# Substitutions in a nanobody against the competence protein ComK from *Amedibacillus dolichus*

Target sequence: MIYWIKSSDYQTSAIIMKKEGSVKLENMSPLQFLDAWCLEYGSTYEGRKRALQKHLQITQKVPILISEQTKDFMFPTCAIHCEGCIWINYRFVEEVKRKEAKTLVRFFDDSVLLLDTDIRSIRRELKICERYLAFLRFA

Starting nanobody, numbered sequentially along the chain shown: EVQLVESGGGLVQAGGSLRLSCVASGINRNLFYLAWYRQPPGNERDWVATIITGLTKYADSVKGRFTVSRDNAKNTLYLQMNSLEPEDTATYYCWDFLRNIWGQGTLVTVSS

In silico complex, binder last:
């Protein structure tokens, strides 16, 4: 179970937070990992991105639905070129709340991620994921 | 219930070659993200090579000498090691990222 992904080593490597703890993927950027993960379910990063963009009219910070079967759905906290960008898995988010000047994301196992990103931006991404999943159930 | 078993380690002269195998059992699907690590005696475990769908990656110390590959029909990961050096002496482990499991390791000793 993957909770979130961030870049390391100037975006040439990835740190992946799993339920059991974090691991580093050497020489594997977050985008390379997301693309390979999409490929395991018969799509690509770009294909998933474009499908959501066309259906929901979203142009920036586009969430990536990895698989309709597993519901793994990764959304970025900021522009994907930003070193501080974290990809969060909508599948495991239980609650998002303001904590002082930061945003706290709580997962179903009560683990937490503290973000500098404005809570309204995170809530926007959650709503986009929710809308897209609802659309696919209609289709 | 998923197990990884490495084999093919042994004693080899410098300049020689070995092929390591990592067999995955208890799996009905292709392996997603597999890596080789090695642990030299008395040292930390170091990354060696990765194979994932569409990509292979190597540590700088082994580029051009080592080749990672897999046989999905046999659920087997391979590490072909050529031009071995004494510094390659280590216990070699395979790792499945998705399941977060390691094999027991296979010892490679390169004599000068």
């Amino acid at each position: 179970m993957i909770y979130w992904i961030k870049s390391s080593d100037y975006q040439t490597s990835a740190i992946i937070m799993k339920k059991e703890g974090s691991v580093k993927l050497e020489n594997m950027s977050p985008l390379q990992f997301l693309d390979a993960w999409c490929l395991e379910y018969g799509s690509t990063y770009e294909g998933r991105k474009r499908a959501l963009q066309k259906h929901l009219q979203i142009t920036q910070k586009v969430p990536i639905l990895i698989s309709e079967q597993t519901k793994d759905f990764m959304f970025p906290t900021c522009a994907i070129h930003c070193e501080g960008c974290i990809w969060i898995n909508y599948r495991f988010v239980e609650e998002v709340k303001r904590k002082e000047a930061k945003t706290l994301v709580r997962f179903f196992d009560d683990s937490v991620l503290l973000l500098d990103t404005d809570i309204r931006s995170i809530r926007r991404e959650l709503k986009i994921c929710e809308r897209y999943l609802a659309f696919l159930r209609f289709a | 219930e998923v197990q990884l078993v490495e084999s093919g380690g042994g004693l080899v002269q410098a300049g020689g070659s070995l092929r390591l195998s990592c067999v995955a059992s208890g799996i009905n699907r292709n392996l997603f993200y597999l890596a080789w690590y090695r642990q030299p005696p008395g040292n930390e475990r170091d990354w060696v090579a990765t194979i994932i769908t569409g990509l292979t990656k190597y540590a700088d110390s082994v580029k051009g000498r080592f080749t990672v590959s897999r046989d999905n029909a046999k659920n087997t990961l391979y590490l072909q090691m050529n031009s071995l050096e004494p510094e390659d002496t280590a216990t070699y482990y395979c790792w499945d990222f998705l399941r977060n499991i390691w094999g027991q390791g296979t010892l490679v000793t390169v004599s000068s």

The structures and binding outcomes discussed here all came from a structure prediction model, and none was measured in a laboratory.

## F97M/L98W

Replacing F97 with methionine and L98 with tryptophan, both in CDR3, was strongly favored by the calculation over the starting design, and the pair became the current lead. F97 had packed against the target's I2, I16, K18, V23, L25 and F33, and its backbone had hydrogen-bonded to K18. M97 kept the backbone bond but packed only on V23, L25 and F33. At the neighboring position, L98 had made no more than light contact with K18, whereas W98 packed on I2 and W37 and added its own backbone hydrogen bond to K18. A large aromatic side chain probably suits the nonpolar I2 and W37, though the two substitutions were not separated here.

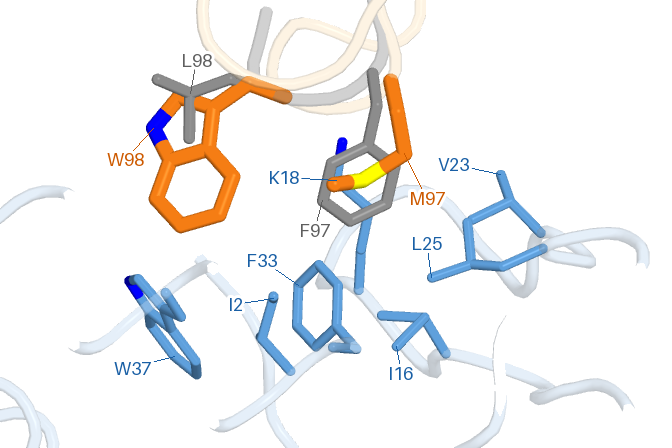
Close-up of F97M/L98W, with the old side chains in gray, the new ones in orange and target residues, including I2, K18, F33 and W37, in blue. Only one of the repeated predictions is pictured each time, with dashes for its possible hydrogen bonds; only those that persist from model to model count as bonds in the text.

## Y33F

Y33F, a single substitution in CDR1, was disfavored by the calculation, so the current lead stayed in place. Y33 had packed on the target's L25, M28 and F33. F33 of the binder still reached M28 and the target's F33 but lost L25. Nearby, K57 in CDR2 gained packing on N27 and gave up a hydrogen bond to Q32. The missing contact with nonpolar L25 may account for part of the drop.

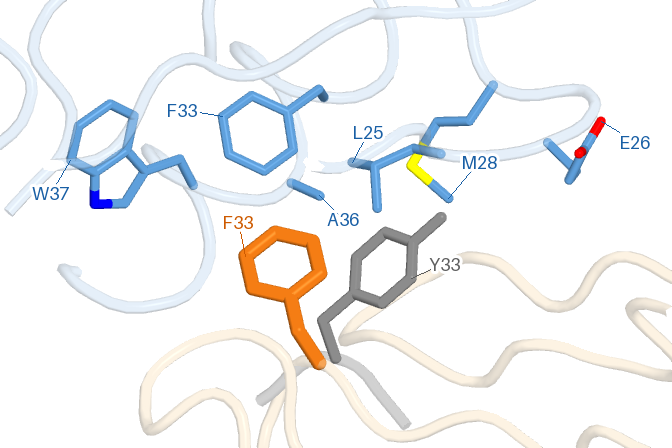
Close-up of Y33F beside the target's L25, M28 and F33.

## Y33L

With leucine at the same CDR1 position, the calculation was neutral: Y33L ranked about level with the current lead and was not carried forward. L33 kept the contact with L25 but no longer packed on M28 or the target's F33. The surroundings shifted too. I52 picked up the target's F33, while W95 lost L25 and M97 lost F33. K57 again exchanged its hydrogen bond to Q32 for packing on N27. A nonpolar side chain that holds on to L25 seems tolerable here, even without an aromatic ring.

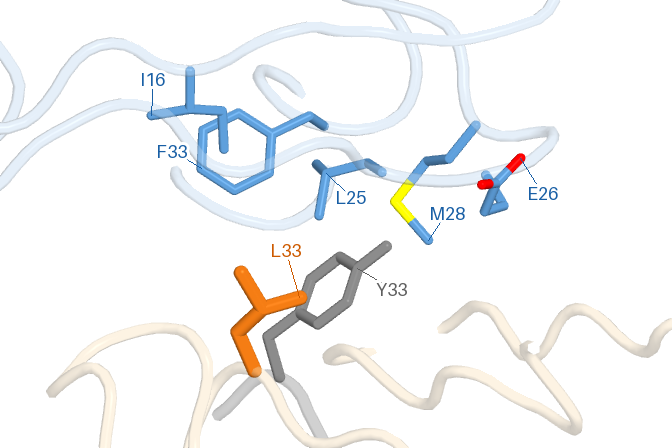
Close-up of Y33L beside the target's L25, M28 and F33.

## M97E/W98Y

Changing two adjacent CDR3 residues, M97 to glutamate and W98 to tyrosine, was strongly disfavored by the calculation, and the current lead was kept. In that lead, M97 packed on V23, L25 and F33 while W98 packed on I2 and W37, and both backbones hydrogen-bonded to K18. The model could not place either replacement at the target with confidence. A charged glutamate is a likely mismatch for the nonpolar V23, L25 and F33, but the design does not show how much of the loss belongs to W98Y.

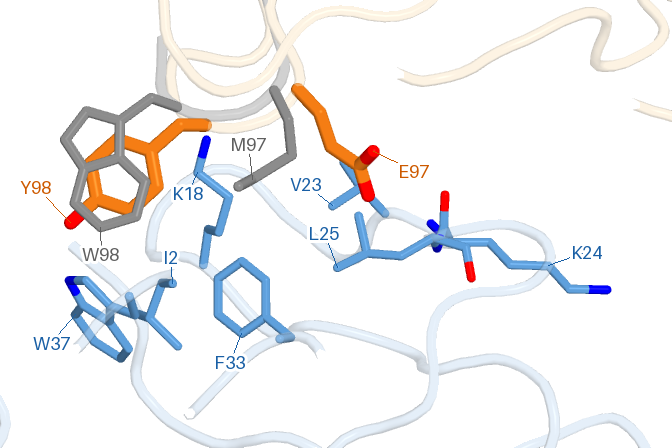
Close-up of M97E/W98Y, laid onto the earlier design's pose, near the target's I2, K18, V23, L25, F33 and W37.

## T53M

T53M, made alone in CDR2, was strongly disfavored by the calculation and was not carried forward. T53 had hydrogen-bonded to the target's E40, whereas M53 had no reliably predicted position. Methionine's side chain cannot replace that hydrogen bond, but without a dependable pose the contacts do not explain so large a drop.

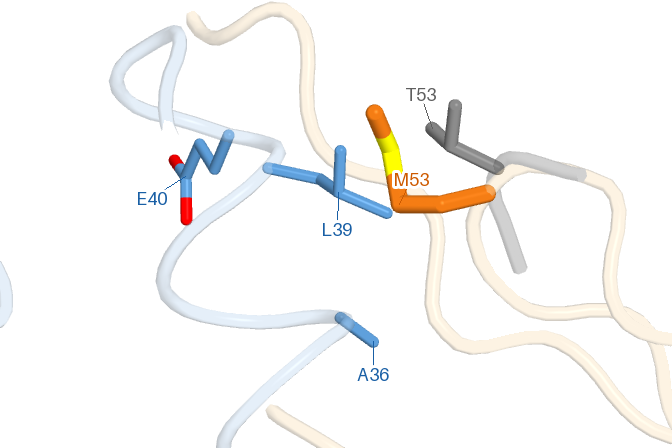
Close-up of T53M near the target's A36, L39 and E40.

## Y33F/T53K

Combining Y33F in CDR1 with T53K in CDR2 was also strongly disfavored by the calculation, leaving the current lead unchanged. The binder's F33 now touched the target's F33 and A36, without the L25 and M28 contacts of Y33. K53 packed on L39, and the hydrogen bond from position 53 to E40 was gone. Losses spread further: F32 no longer packed on the target's F33 or W37, and L55 came away from M28. Lysine's positive charge might have been expected to suit the acidic E40, yet no contact between them was predicted. The broad loss of nonpolar packing is the likelier reason for the result, with the two substitutions unresolved.

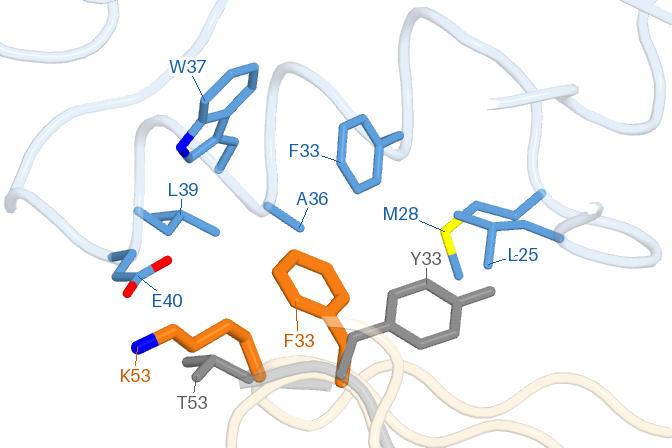
Close-up of Y33F/T53K near the target's L25, M28, F33, A36, L39 and E40.

## I52A

Trimming I52 in CDR2 to alanine was favored by the calculation, and I52A became the current lead. I52 had packed on M28 and A36, and A52 made only slight contact with both. Elsewhere, N100 in CDR3 gained packing on V23. The direct contacts do not explain the improvement, since the substituted position lost packing. One possibility is that a smaller side chain fits this spot with less crowding.

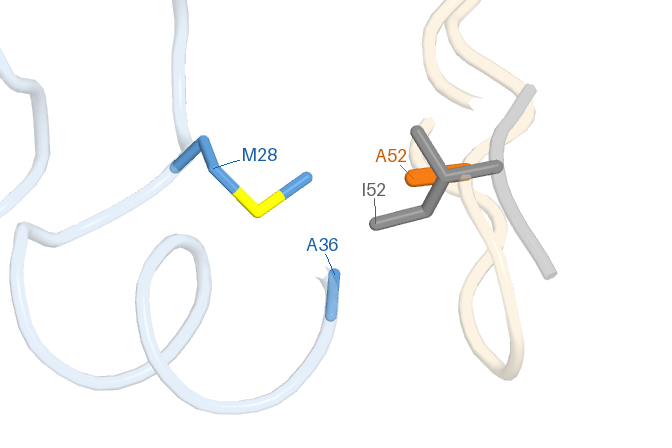
Close-up of I52A near the target's M28 and A36.

## F32Y/W98Y/N100V

This triple substitution, F32Y in CDR1 with W98Y and N100V in CDR3, was strongly disfavored by the calculation, and the I52A design remained the current lead. Before the change, F32 packed on F33, A36, W37 and E40, W98 on I2 and W37, and N100 on V23. None of the three new side chains was placed with confidence. Tyrosine is smaller than tryptophan and more polar than phenylalanine, which may suit these largely nonpolar contacts less well, but the design cannot assign the loss to any one position.

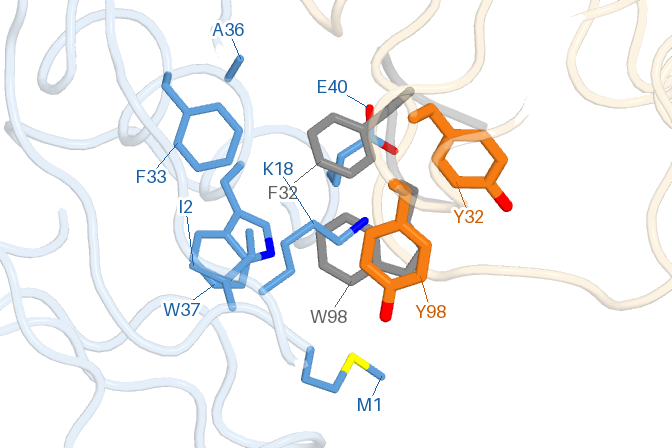
Close-up of F32Y and W98Y near the target's I2, K18, F33, A36, W37 and E40.

## Y33F/T53P/M97F

Y33F in CDR1, T53P in CDR2 and M97F in CDR3, made together, were favored by the calculation and became the current lead. This time the binder's F33 kept all three contacts of Y33: L25, M28 and the target's F33. P53 packed on A36 and L39, giving up the hydrogen bond to E40. F97 packed on I2, I16, K18, V23, L25 and F33 while keeping its backbone hydrogen bond to K18. W98 also gained packing on the target's F33 and a hydrogen bond to E40, and K57 regained packing on N27. In exchange, F32 lost the target's F33 and W37, and N100 lost V23. The wider nonpolar coverage by F97 is a plausible contributor, though the three substitutions were not tested apart.

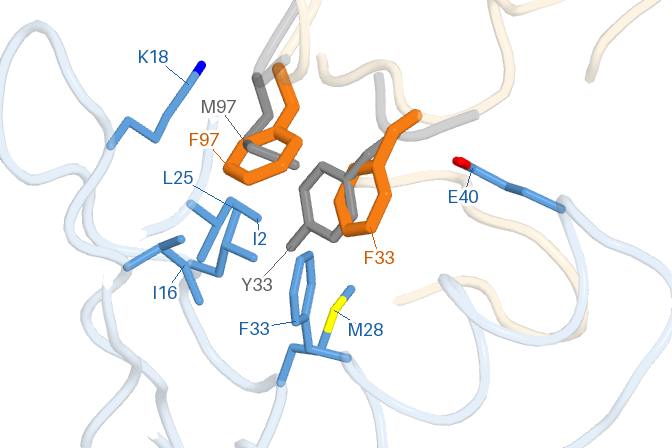
Close-up of Y33F and M97F near the target's I2, I16, K18, L25, M28, F33 and E40.

## F32G/F97I

Replacing F32 in CDR1 with glycine and F97 in CDR3 with isoleucine was strongly disfavored by the calculation, so the current lead stood. Position 32 changed little, with only a light touch on E40 before and after. I97 kept the backbone hydrogen bond to K18 and packing on L25, but lost packing on I2, I16, K18, V23 and the target's F33. The binder's F33 moved its contacts from L25 and M28 to A36 and W37. Isoleucine is smaller than phenylalanine and has no aromatic ring, which may leave this nonpolar patch poorly covered. A share for F32G cannot be excluded.

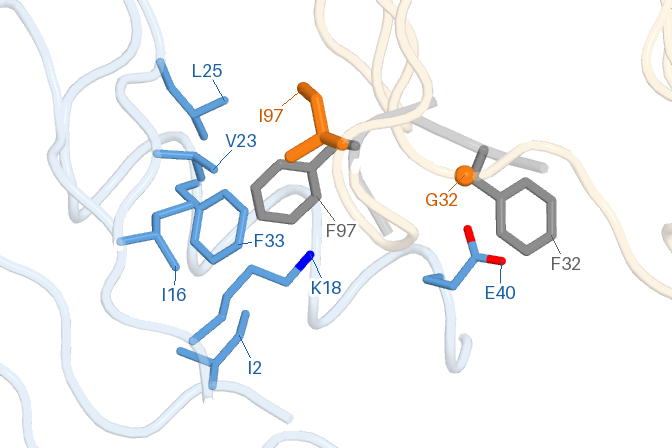
Close-up of F32G/F97I near the target's I2, I16, K18, V23, L25, F33 and E40.

## P53G/K57R

The CDR2 pair P53G and K57R was disfavored by the calculation and was not carried forward. R57 matched K57, with a side-chain hydrogen bond to the backbone of N27 and packing on the same residue. G53, by contrast, held no lasting contact with the target, where P53 had packed on A36 and L39. The loss of that nonpolar side chain is the more visible difference, although the pair was not separated.

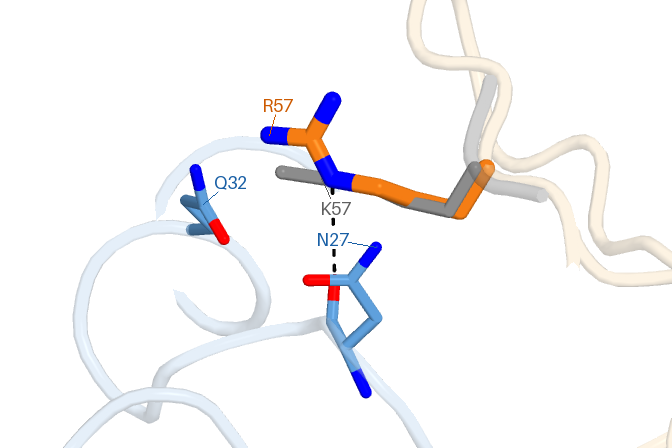
Close-up of K57R near the target's N27 and Q32.

## P53L

P53L alone was neutral in the calculation, and the current lead was retained. L53 kept packing on L39 and exchanged A36 for E40. Both side chains are nonpolar and can cover L39, which may be why the swap made so little difference.

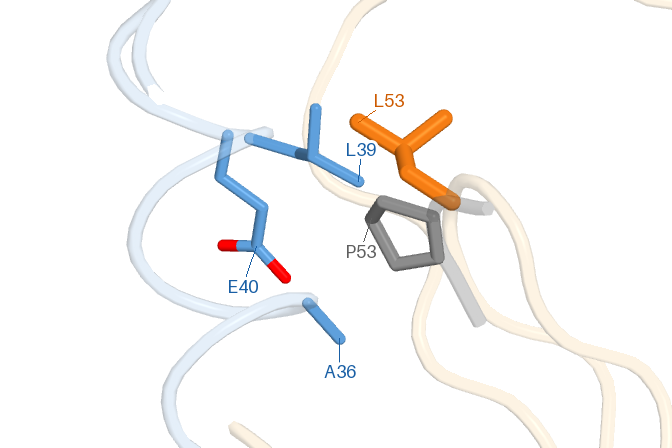
Close-up of P53L near the target's A36, L39 and E40.

## Y58S/N100L

Y58S in CDR2 with N100L in CDR3 was likewise neutral in the calculation and was not adopted. Y58 and S58 each made only slight contact with N27. N100 had lightly touched K18, while L100 packed on K18 and E20. Those added contacts brought no predicted gain, perhaps because both target residues are charged and leucine is not.

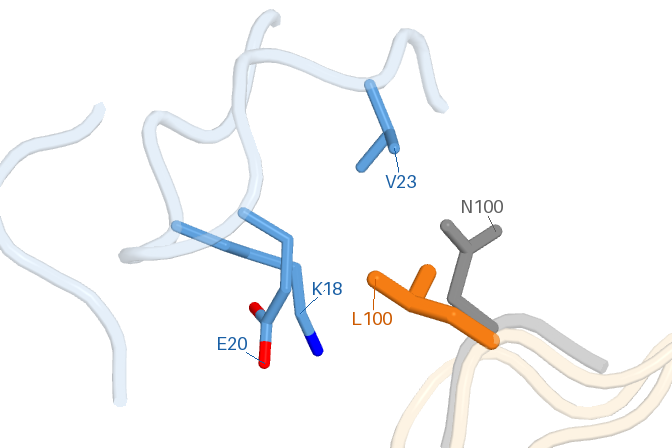
Close-up of N100L near the target's K18, E20 and V23.

## A52Y/F97I

Placing tyrosine at position 52 in CDR2 and isoleucine at position 97 in CDR3 was strongly disfavored by the calculation, and the current lead was unchanged. A52 had only brushed M28 and A36, while F97 had covered its broad patch from I2 to F33. Neither replacement received a trustworthy position. Tyrosine is much bulkier than alanine and isoleucine covers less than phenylalanine, so either could have contributed.

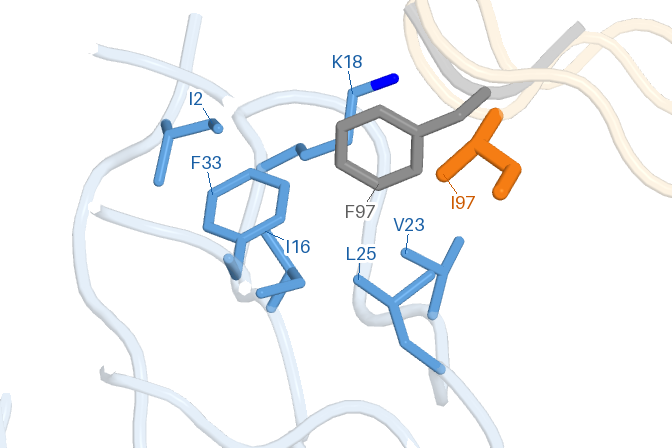
Close-up of F97I near the target's I2, I16, K18, V23, L25 and F33.

## F32Y/P53L/W98F

F32Y in CDR1, P53L in CDR2 and W98F in CDR3 were together disfavored by the calculation, and the current lead was kept. Y32 gained packing on E40, and L53 still packed on L39. F98 retained packing on the target's F33, W37 and E40 but lost I2, the backbone hydrogen bond to K18 and the hydrogen bond to E40. Since P53L alone had been neutral, the losses at position 98 are a reasonable suspect: phenylalanine is smaller than tryptophan, and its side chain cannot hydrogen-bond in the same way. F32Y remains a possible contributor.

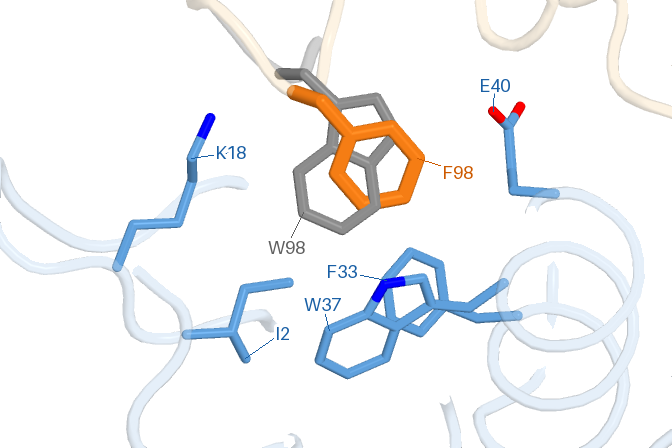
Close-up of W98F near the target's I2, K18, F33, W37 and E40.

## F33W/P53L/R99M

F33W in CDR1, P53L in CDR2 and R99M in CDR3 were disfavored by the calculation as a set, and the current lead was not replaced. W33 kept L25, M28 and the target's F33 and added A36. L53 packed on L39 and E40. R99 had lightly touched K18, and M99 had no stable contact. The contacts do not explain the decline, because position 33 gained packing and P53L had been neutral by itself.

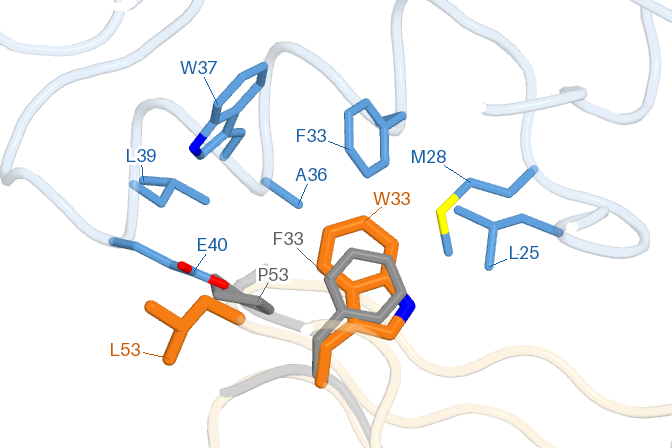
Close-up of F33W/P53L near the target's L25, M28, F33, A36, L39 and E40.

## The final design

The lead that remained was the one set by Y33F/T53P/M97F. It differs from the starting nanobody by Y33F, I52A, T53P and L98W, with position 97 back to its original phenylalanine. Overall, it was strongly favored by the calculation over the start.

Final sequence: EVQLVESGGGLVQAGGSLRLSCVASGINRNLFFLAWYRQPPGNERDWVATIAPGLTKYADSVKGRFTVSRDNAKNTLYLQMNSLEPEDTATYYCWDFWRNIWGQGTLVTVSS

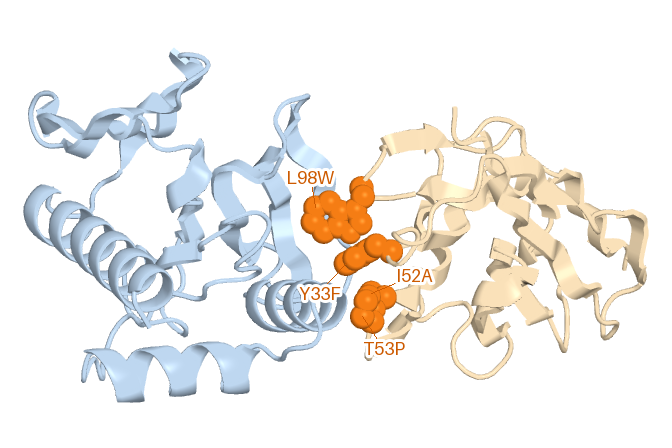
The whole final complex, with the target in pale blue, the binder in pale orange and the side chains that differ from the start shown as orange spheres.

## What this target wants from a binder

The predictions favor a CDR3 centered on two large aromatic residues. At position 97, phenylalanine covers the target's I2, I16, K18, V23, L25 and F33. Methionine was workable in an earlier lead, while glutamate and isoleucine appeared only in strongly disfavored combinations. At position 98, tryptophan joins I2, F33 and W37 to hydrogen bonds with K18 and E40. Tyrosine and phenylalanine there appeared only in disfavored designs, always alongside other substitutions.

Position 33 suits a nonpolar or aromatic side chain that reaches L25. Phenylalanine depended on its context, leucine was neutral, and tryptophan offered no evident benefit. Position 53 favors a compact nonpolar residue over L39: proline and leucine were nearly equivalent, methionine was strongly disfavored, and lysine and glycine fared poorly in combinations. Position 52 is best kept small, with alanine favored over isoleucine.

K57 holds N27 through a hydrogen bond and packing, and arginine preserved both contacts. W47, L55 and W95 also contribute contacts, with E26 and N27, M28, and V23 and L25 respectively, but they were never varied, so keeping them is the cautious choice. Above all, the predictions advise against placing charge at position 97 or giving up aromatic bulk at 97 and 98.